The target, a CHRD domain-containing protein from Pedobacter (possibly one domain of it): MNLFTLKRHCLMPALALLFFSACKKKEVVSDIYTIRQWKSDLSVNNVVPAITGRTDHAVAVCYLMTDNKLYYYLYFDTPLNNGDTPTKAIIYSGVAGANGAVLIDLNNGAFNTAREVKGFVELSAQTIADLNSKTLYLQIASSQQATGLVRGTLTSY

The starting design, a minibinder of 84 residues: DFAEELADAVERGDAAEARRLLRKIPREPEAADSPMVFPRSADAPDDFDIHVRLDGVPRHYELVDGELRLVASGADLARLRRRR

Co-folded model of the target and the binder:
């Protein structure tokens, strides 16, 4: 393709300067994309020690993106029992049947009247390494179950 | 409203309209609002995961190779999926 044709499309006759200026001013093309995604099936039965008299259930999806942020979408697919209210959501490193260590506090947003919350957290390189190497679970606390109401393994998919 | 137009397009299964809407904005993921849109990879710039609430039900759609597909909805979002 001739230099004449390039003039018509992107003003590149003054090669180095105009080319860099034209490329920088053209379109902002996102280079933010998914590194890894997880989901979680959170239920009362997974909480340690066991909770009785509750049937609450929640779902989580998390996306680690190339901007070093973990984006999350959490929701209770049914109304909470007993007029309860969801509060904190935390990702832990640990195995099923035991309580692990806090890894990520997902406290950037409050659950809305539709029982859902969306947000993101900026992560350190060490936390990202832990997300990629450790066994993870997510737990959501509530006003009536302040240490945790529902819990589920965070499974990559 | 972009959020309404995208939600309408995915509800109708209109992959072409969904693709046109996603090409008109920066391809950064949505941080807090529905719908949430996640570009899949640099090698497939028109491929997305789309999370949108329709009729009170959260749904996961994928737009891949020009095809819009409902992956899961509601509690089914938590179920194990086949590798891609």
């Amino acid at each position: 393709m001739n230099l004449f044709t390039l003039k018509r499309h992107c003003l590149m006759p003054a090669l180095a300067l105009l080319f860099f200026s034209a490329c920088k001013k053209k379109e902002v093309v996102s280079d933010i994309y998914t590194i890894r995604q997880w989901k979680s099936d959170l239920s009362v039965n997974n909480v340690v020690p066991a909770i009785t008299g509750r049937t609450d259930h929640a779902v989580a999806v998390c996306y680690l993106m190339t901007d070093n942020k973990l984006y999350y979408y959490l929701y209770f697919d049914t109304p909470l029992n007993n007029g309860d209210t969801p509060t904190k959501a935390i990702i832990y490193s640990g195995v099923a049947g035991a309580n692990g260590a806090v890894l990520i506090d997902l406290n950037n947003g409050a659950f809305n009247t539709a029982r859902e919350v969306k947000g993101f957290v900026e992560l350190s390189a060490q936390t990202i390494a832990d997300l990629n190497s450790k066994t993870l679970y997510l737990q959501i606390a509530s006003s009536q179950q302040a240490t945790g109401l529902v819990r589920g393994t965070l499974t990559s998919y | 409203d972009f959020a309404e137009e995208l939600a309408d397009a995915v509800e109708r299964g209109d992959a072409a309209e969904a693709r046109r809407l996603l090409r008109k904005i920066p391809r950064e993921p949505e941080a807090a609002d529905s719908p949430m849109v996640f570009p899949r990879s640099a090698d497939a710039p028109d491929d997305f995961d789309i999370h949108v609430r329709l009729d009170g039900v959260p749904r996961h759609y994928e737009l891949v190779d020009g095809e819009l597909r409902l992956v899961a909805s509601g509690a089914d979002l938590a179920r194990l999926r086949r590798r891609r």

The site lay across a set of the target's β-strands and their adjoining loops. Target Y63, Y71, Y73 and Y75, together with V59, V61 and M65, offered an aromatic and nonpolar surface, bordered by charged residues such as D41, E116 and K118. The starting binder covered it with M36 and F38 from its first strand, H51 from its second and P58 from its third. Binder P39 was hydrogen-bonded through its backbone to target T34, binder R53 formed a salt bridge with target E116, and the binder's third helix rested near target V59 and Y75.

All the structures and binding effects described here, however plausible, were computed and not measured.

The first round introduced D49F, which left the binder's predicted hold on the target far looser than that of the starting design. Binder D49, on the second strand, had rested against target Y63. The phenylalanine kept that contact and reached target T34 and Q37 as well, but the binder shifted, so that its R53 no longer packed against target E116 and its A78 left target D41 and V59. A bulky ring in this partly polar spot probably gained its local contacts at the expense of the wider fit. The starting design remained the current lead.

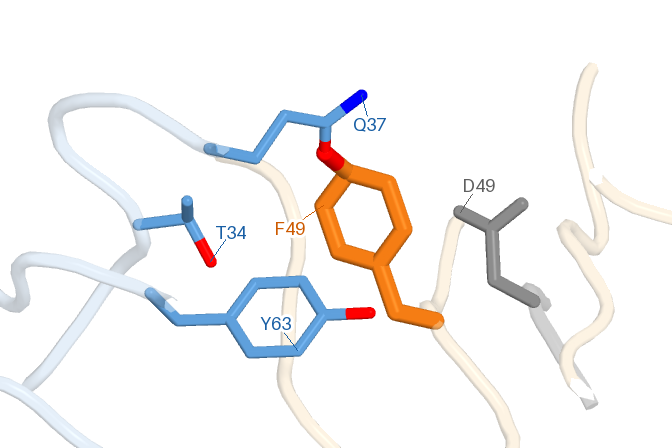
D49F is shown with target T34, Q37 and Y63, the old side chain in gray, the new one in orange and the target's residues in blue. The close-ups each come from a single predicted structure, whose polar contacts are dashed; a bond that most other predictions lack is treated as absent in the text.

With the next mutation, R40L, predicted binding improved. This loop position only grazed target Y33 and T34, whether it held arginine or leucine, and the gains appeared elsewhere. Binder D49 now formed hydrogen bonds with target Q37 and Y63, and binder R23 made a backbone hydrogen bond with target V28. Exchanging a long, charged side chain for a compact nonpolar one may have helped the loop settle, although the leucine's own contacts did not explain the result. R40L was carried forward in the current lead.

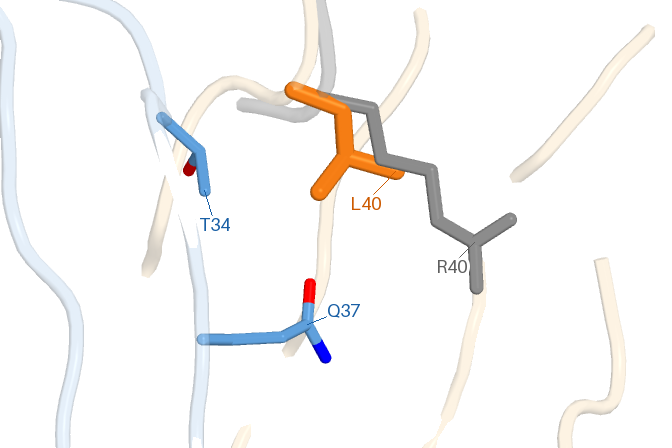
R40L is shown with target T34 and Q37.

The computed effect of E28R and A42P together was negative. Both positions lay in binder loops. E28 had no persistent partner in the current lead, whereas the arginine lay against target I32, and proline at 42 touched target Y33 as alanine had. The binder moved, however, breaking the backbone-mediated hydrogen bonds from its R23 to target V28 and from its G74 to target Y75, and drawing its A75 away from target D77. Either the charge reversal or the stiffer loop could have been responsible, and neither mutation was kept.

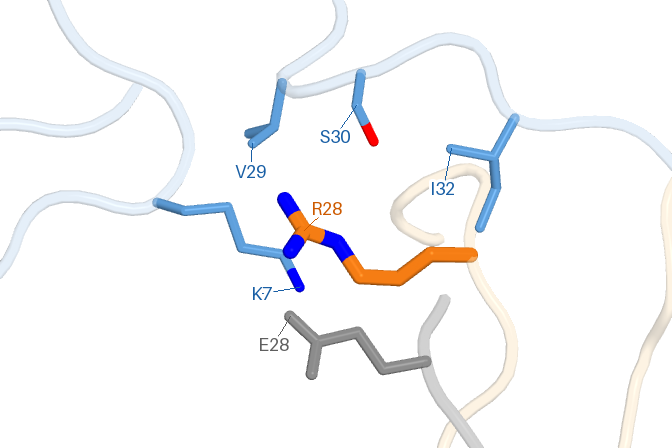
E28R is shown with target K7, V29, S30 and I32, the old binder laid onto the new pose.

With A32L and M36F in place, the binder was expected to bind about as well as the current lead. Leucine at loop position 32 reached target Y71, where alanine had only skimmed target N112, E116 and K118. On the first strand, phenylalanine retained the methionine's contacts with target Y73 and K118 and added Y71 and Y72. Larger nonpolar groups were chemically suited to this aromatic patch, but the pose changed and binder R23 lost its links to target E27 and V28. Gains and losses may have cancelled, and the pair was set aside.

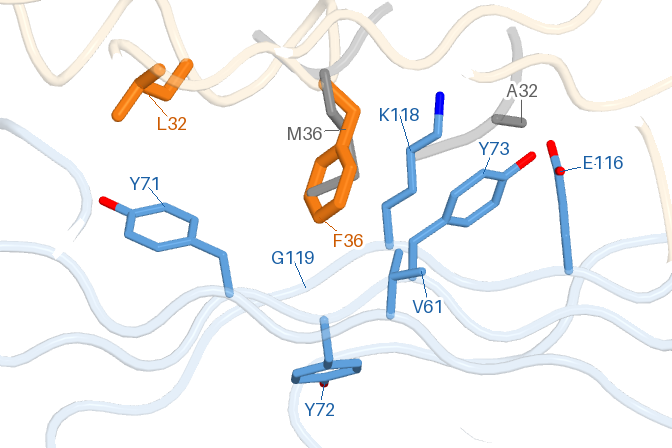
M36F and A32L are shown with target V61, Y71, Y72, Y73, E116, K118 and G119.

The variant carrying M36Q and P58I had a far lower predicted affinity than the current lead. Binder M36 had lain against target Y73 and K118, and P58, on the third strand, against target Y73 and Y75. No reliable placement emerged for the variant, so its contacts could not be read. Glutamine put a polar amide where a nonpolar chain had been, while isoleucine removed a proline ring of the kind that stacks well on tyrosine. Either could have undermined the central patch, and both were discarded.

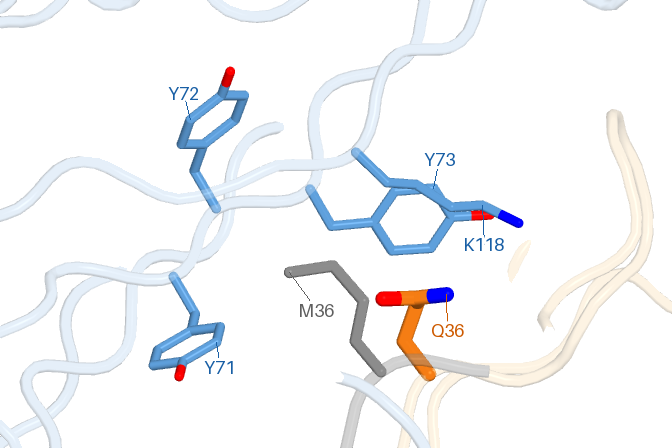
M36Q is shown with target Y71, Y72, Y73 and K118.

Against the target, the L77I form was predicted to perform worse than the current lead. Binder L77, in the third helix, had touched target V59 and V61, but isoleucine reached only V59. The binder shifted, bringing its H60 onto target Y157 while its R23 lost contacts with target E27 and V28 and its G74 lost the hydrogen bond to target Y75. Isoleucine branches closer to the backbone than leucine does, which may have fitted less well in this particular pose. Leucine was retained.

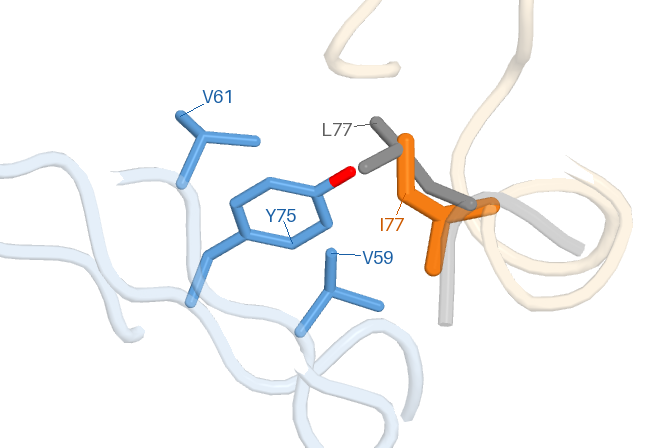
L77I is shown with target V59, V61 and Y75.

R19P left the modelled grip on the target looser. Position 19 sat in the binder's second helix, and neither residue made lasting contact with the target. Proline lacks the amide hydrogen needed for helical hydrogen bonding, so it may have distorted the helix. Consistent with that, the pose moved and binder R23, one turn further along, lost its salt bridge to target E27 and its backbone bond to target V28. The mutation was dropped.

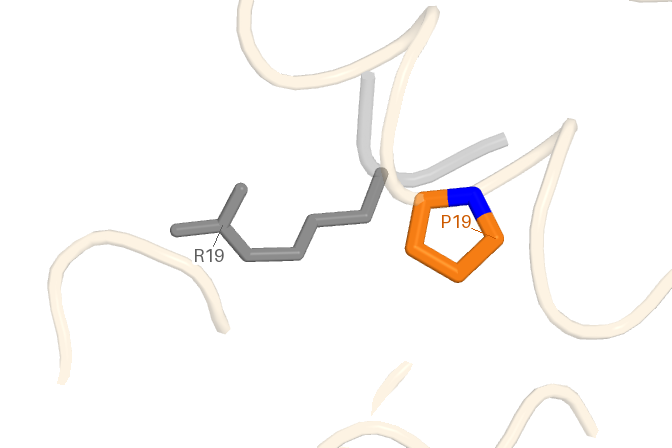
R19P is shown with the old binder laid onto the new pose and no target residue close enough to be drawn.

In the case of L40N, predicted binding suffered. Asparagine, like leucine, only brushed target Y33 and T34, so the contacts offered no explanation. The result did suggest that being uncharged was not enough at this loop position, and that leucine's shape or nonpolar character mattered. L40 stayed.

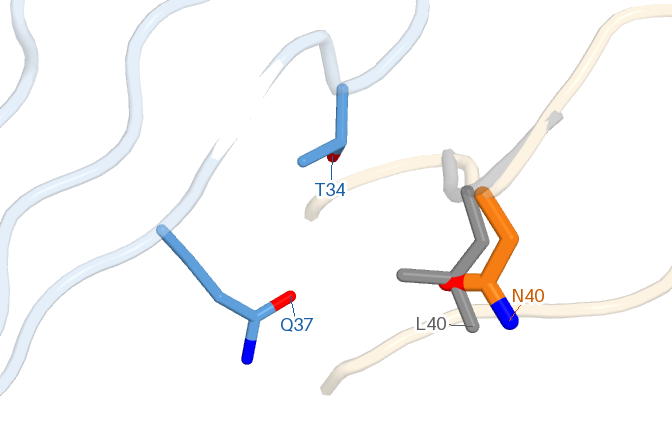
L40N is shown with target T34 and Q37.

The effect of R23F on computed binding was strongly negative. In the second helix, binder R23 had formed a salt bridge with target E27 and a backbone hydrogen bond with target V28. The variant could not be placed on the target with any certainty. Phenylalanine could not pair with the glutamate, but its bulky ring might equally have disturbed the helix or its surroundings, and without a pose the cause remained open. The current lead was unchanged.

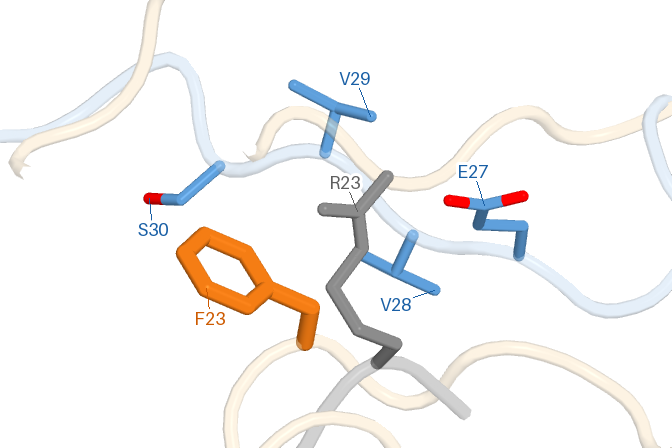
R23F is shown with target E27, V28, V29 and S30, the variant laid onto the earlier design's pose.

With K24L and L77I in place, the binder was expected to bind less well than the current lead. Position 24, in the second helix, hardly met target V28 as either lysine or leucine. At 77, the packing against target V59 and V61 gave way to a glancing contact with target K39. The decline agreed with that seen for L77I alone, leaving the contribution of K24L unknown. Neither was adopted.

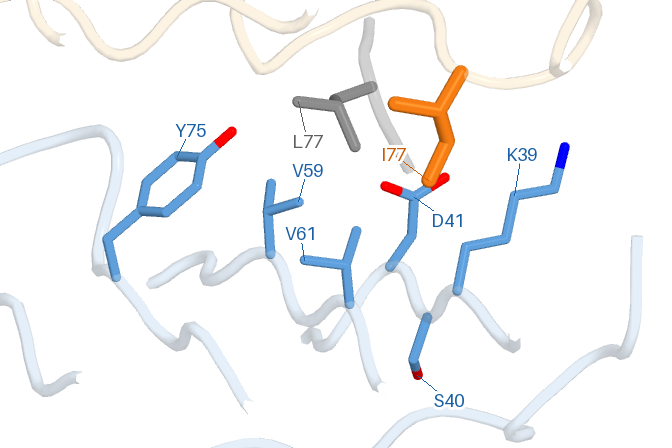
L77I is shown with target K39, S40, D41, V59, V61 and Y75.

The variant combining R23P and A42S had a higher predicted affinity than the current lead. Proline at 23 gave up the arginine's bonds to target E27 and V28, and binder P26 also left V28, while serine at loop position 42 kept the alanine's contact with target Y33. The gains came in the loop following the second helix, where binder R27 settled against target I32, and binder E28 formed a salt bridge with target K69 and packed against target F120.

Proline near the end of the helix may have redirected that loop, although the two mutations were not tested separately. The bridge to target E27 was evidently dispensable here, so its loss alone seemed an unlikely explanation for the R23F result. Both mutations joined R40L in the current lead.

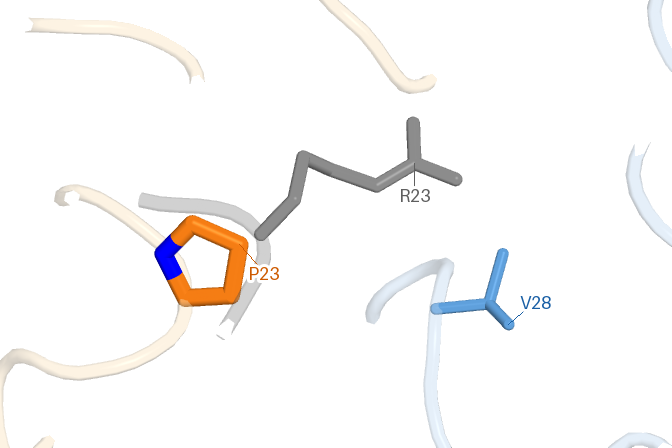
R23P is shown with target V28, the old binder laid onto the new pose.

The E28R form, this time with no accompanying mutation, was predicted to perform far worse than the current lead. Binder E28 had been paired with target K69 and resting on target F120, and arginine instead put a positive charge beside the lysine. Binder R27 also left target I32, and binder M36 lost the contacts it had acquired with target Y71 and Y72. Turning attraction into repulsion probably unsettled the loop and the neighbouring strand. The glutamate was kept.

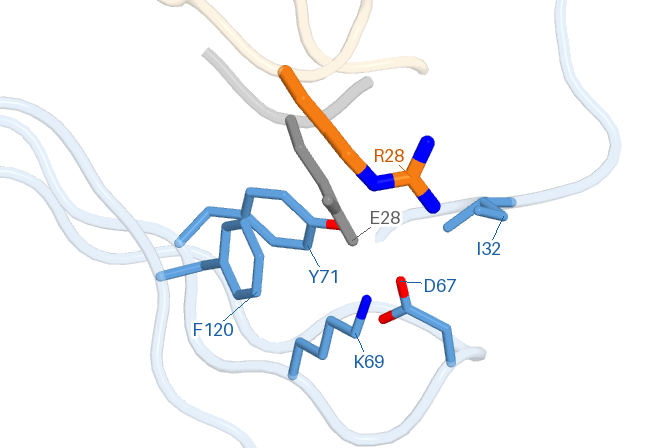
E28R is shown with target I32, D67, K69, Y71 and F120.

R79K left the predicted hold on the target much as it was. In the third helix, binder R79 had only skirted target K39, D41 and H57, and lysine stayed similarly peripheral to K39 and D41. The exchange preserved the charge at a position with little apparent role in recognition, and it was not carried forward.

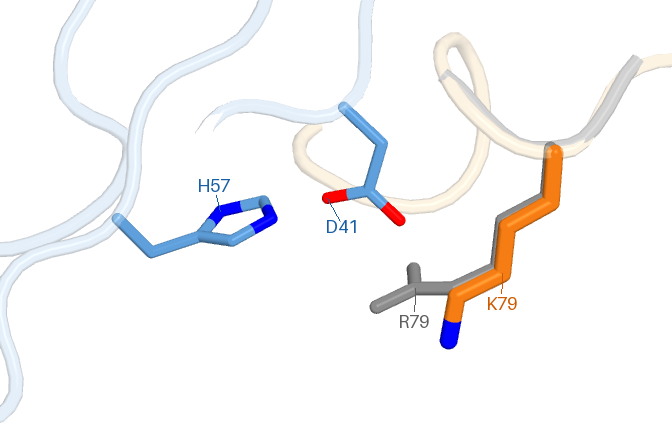
R79K is shown with target D41 and H57.

When M36V and R53K were made together, modelled binding suffered greatly. Methionine at 36 had spanned target Y71, Y72, Y73 and K118, whereas the shorter valine reached only K118. Lysine at 53, on the second strand, preserved the salt bridge with target E116. The binder shifted, gaining contacts from its D49 and H60 to target Y157 but losing those from its E28 to target K69, its A32 to target N112 and its D49 to target Q37. The lost tyrosine packing made M36V the likelier cause, though R53K could not be cleared. Both were rejected.

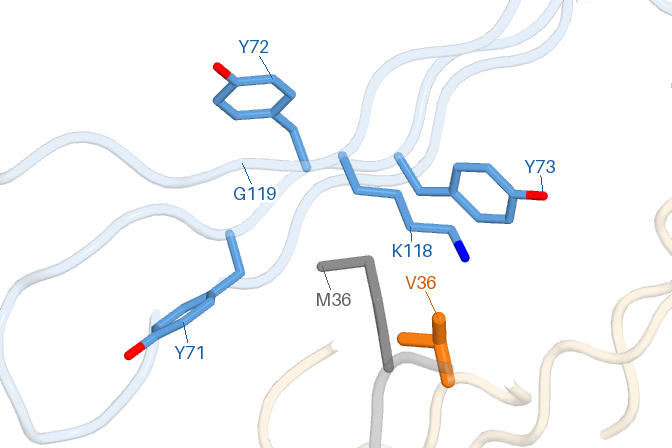
M36V is shown with target Y71, Y72, Y73, K118 and G119.

The computed effect of L77I, retested on the current lead, was about neutral. Binder L77 now had only faint contact with target K39, V59, V61 and Y75, and isoleucine packed against V59. The mutation had been costly when leucine was seated on the valines, so the difference probably reflected how little this lead relied on the position. Leucine remained.

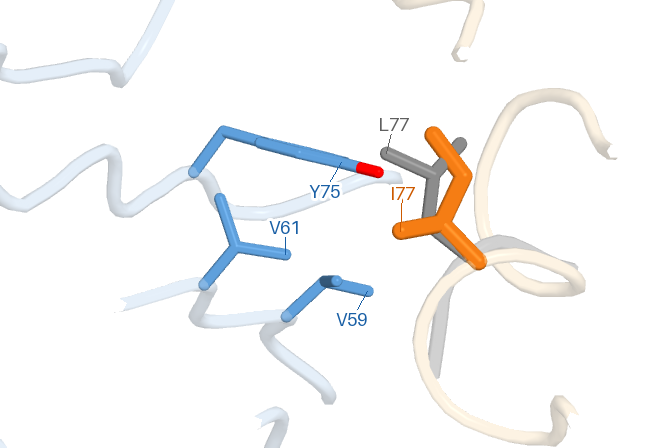
L77I is shown with target V59, V61 and Y75.

With S73A in place, the binder was expected to bind much as before. Neither serine nor alanine at this position on the binder's fourth strand had a consistent partner on the target, so removing the hydroxyl apparently cost nothing at the interface. The current lead stood.

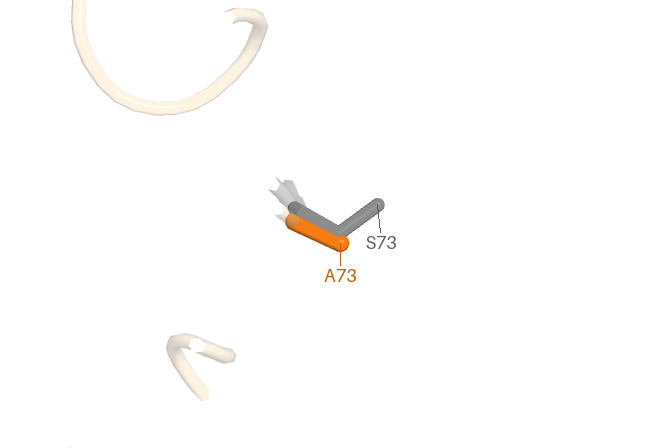
S73A is shown with no target residue close enough to be drawn.

The predicted affinity of the variant with A31L and L77I was lower than that of the current lead. Binder A31, in the loop before the first strand, had scarcely reached target K118. Leucine pressed against target Y71 and G119, while isoleucine at 77 made no lasting contact. In the altered pose, binder R27 traded target I32 for a salt bridge with target D31, and binder P29 met target I32 and M65, but binder E28 lost target K69 and F120. Since L77I alone had been neutral on this lead, the added bulk at 31 probably displaced the loop. Neither mutation was kept.

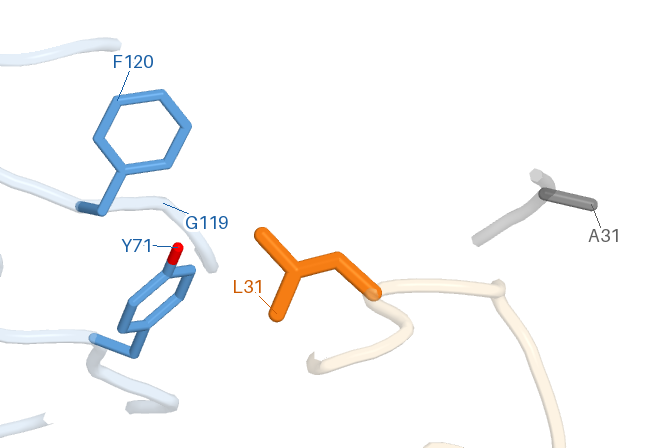
A31L is shown with target Y71, G119 and F120, the old binder laid onto the new pose.

Against the target, the form bearing E28R and S42P was computed to perform far worse than the current lead. Arginine at 28 again faced the positive charge of target K69, in place of the glutamate's salt bridge and its packing on target F120. Proline at 42 touched target Y33 as serine had. Binder A32 left target N112, and binder M36 left target Y71 and Y72. E28R alone had produced a similarly large decline, so no harm from S42P was needed to explain this one. The pair was discarded.

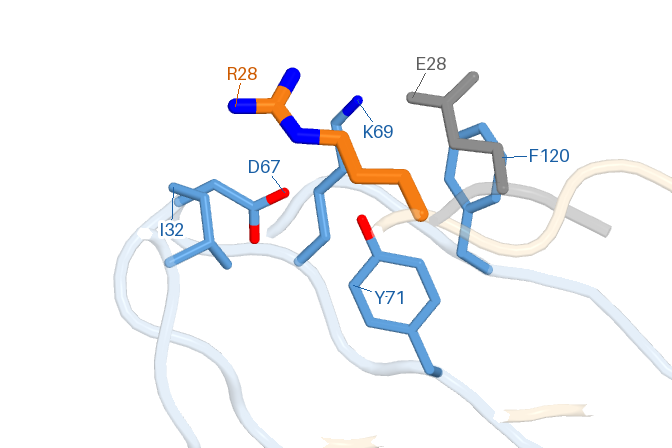
E28R is shown with target I32, D67, K69, Y71 and F120.

The best design overall carried R23P, R40L and A42S. It was predicted to bind far better than the starting design, with a confidently modelled interface.

Its sequence: DFAEELADAVERGDAAEARRLLPKIPREPEAADSPMVFPLSSDAPDDFDIHVRLDGVPRHYELVDGELRLVASGADLARLRRRR

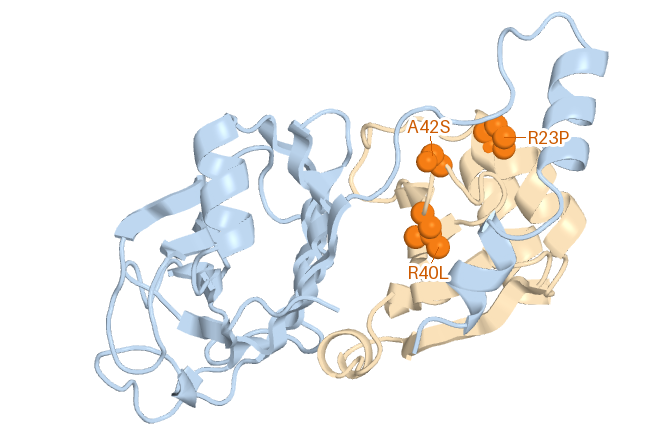
The whole final complex is shown with the target in pale blue, the binder in pale orange and the side chains that differ from the start as orange spheres.

The predictions favored a binder that covered the target's tyrosine-rich strands with nonpolar and ring-shaped side chains. Binder M36 lay across target Y71, Y72, Y73 and K118, F38 met Y63, M65 and Y71, H51 met V61, Y63 and Y73, and P58 met Y73 and Y75. Position 36 appeared to need a long nonpolar side chain, since phenylalanine was tolerated and the glutamine and valine variants fared badly, although each came with a second mutation. F38 and H51 were never varied, nor was P39 with its backbone bonding to target T34, so their importance was inferred from the structures alone.

Around that core, the predictions favored an acidic residue at binder position 28 opposite target K69, and a small polar aspartate at 49 to hydrogen-bond with target Q37 and Y63. A basic residue at 53 complemented target E116. Leucine at 40, and proline at 23 together with serine at 42, seemed to help indirectly, while the changes tried at 73, 77 and 79 brought no gain. The features to avoid were a positive charge at 28, an aromatic ring at 23 or 49, asparagine at 40, proline within the helix at 19 and probably extra bulk at 31. Larger side chains repeatedly made new local contacts without improving predicted binding, apparently because they moved the binder off contacts it already had.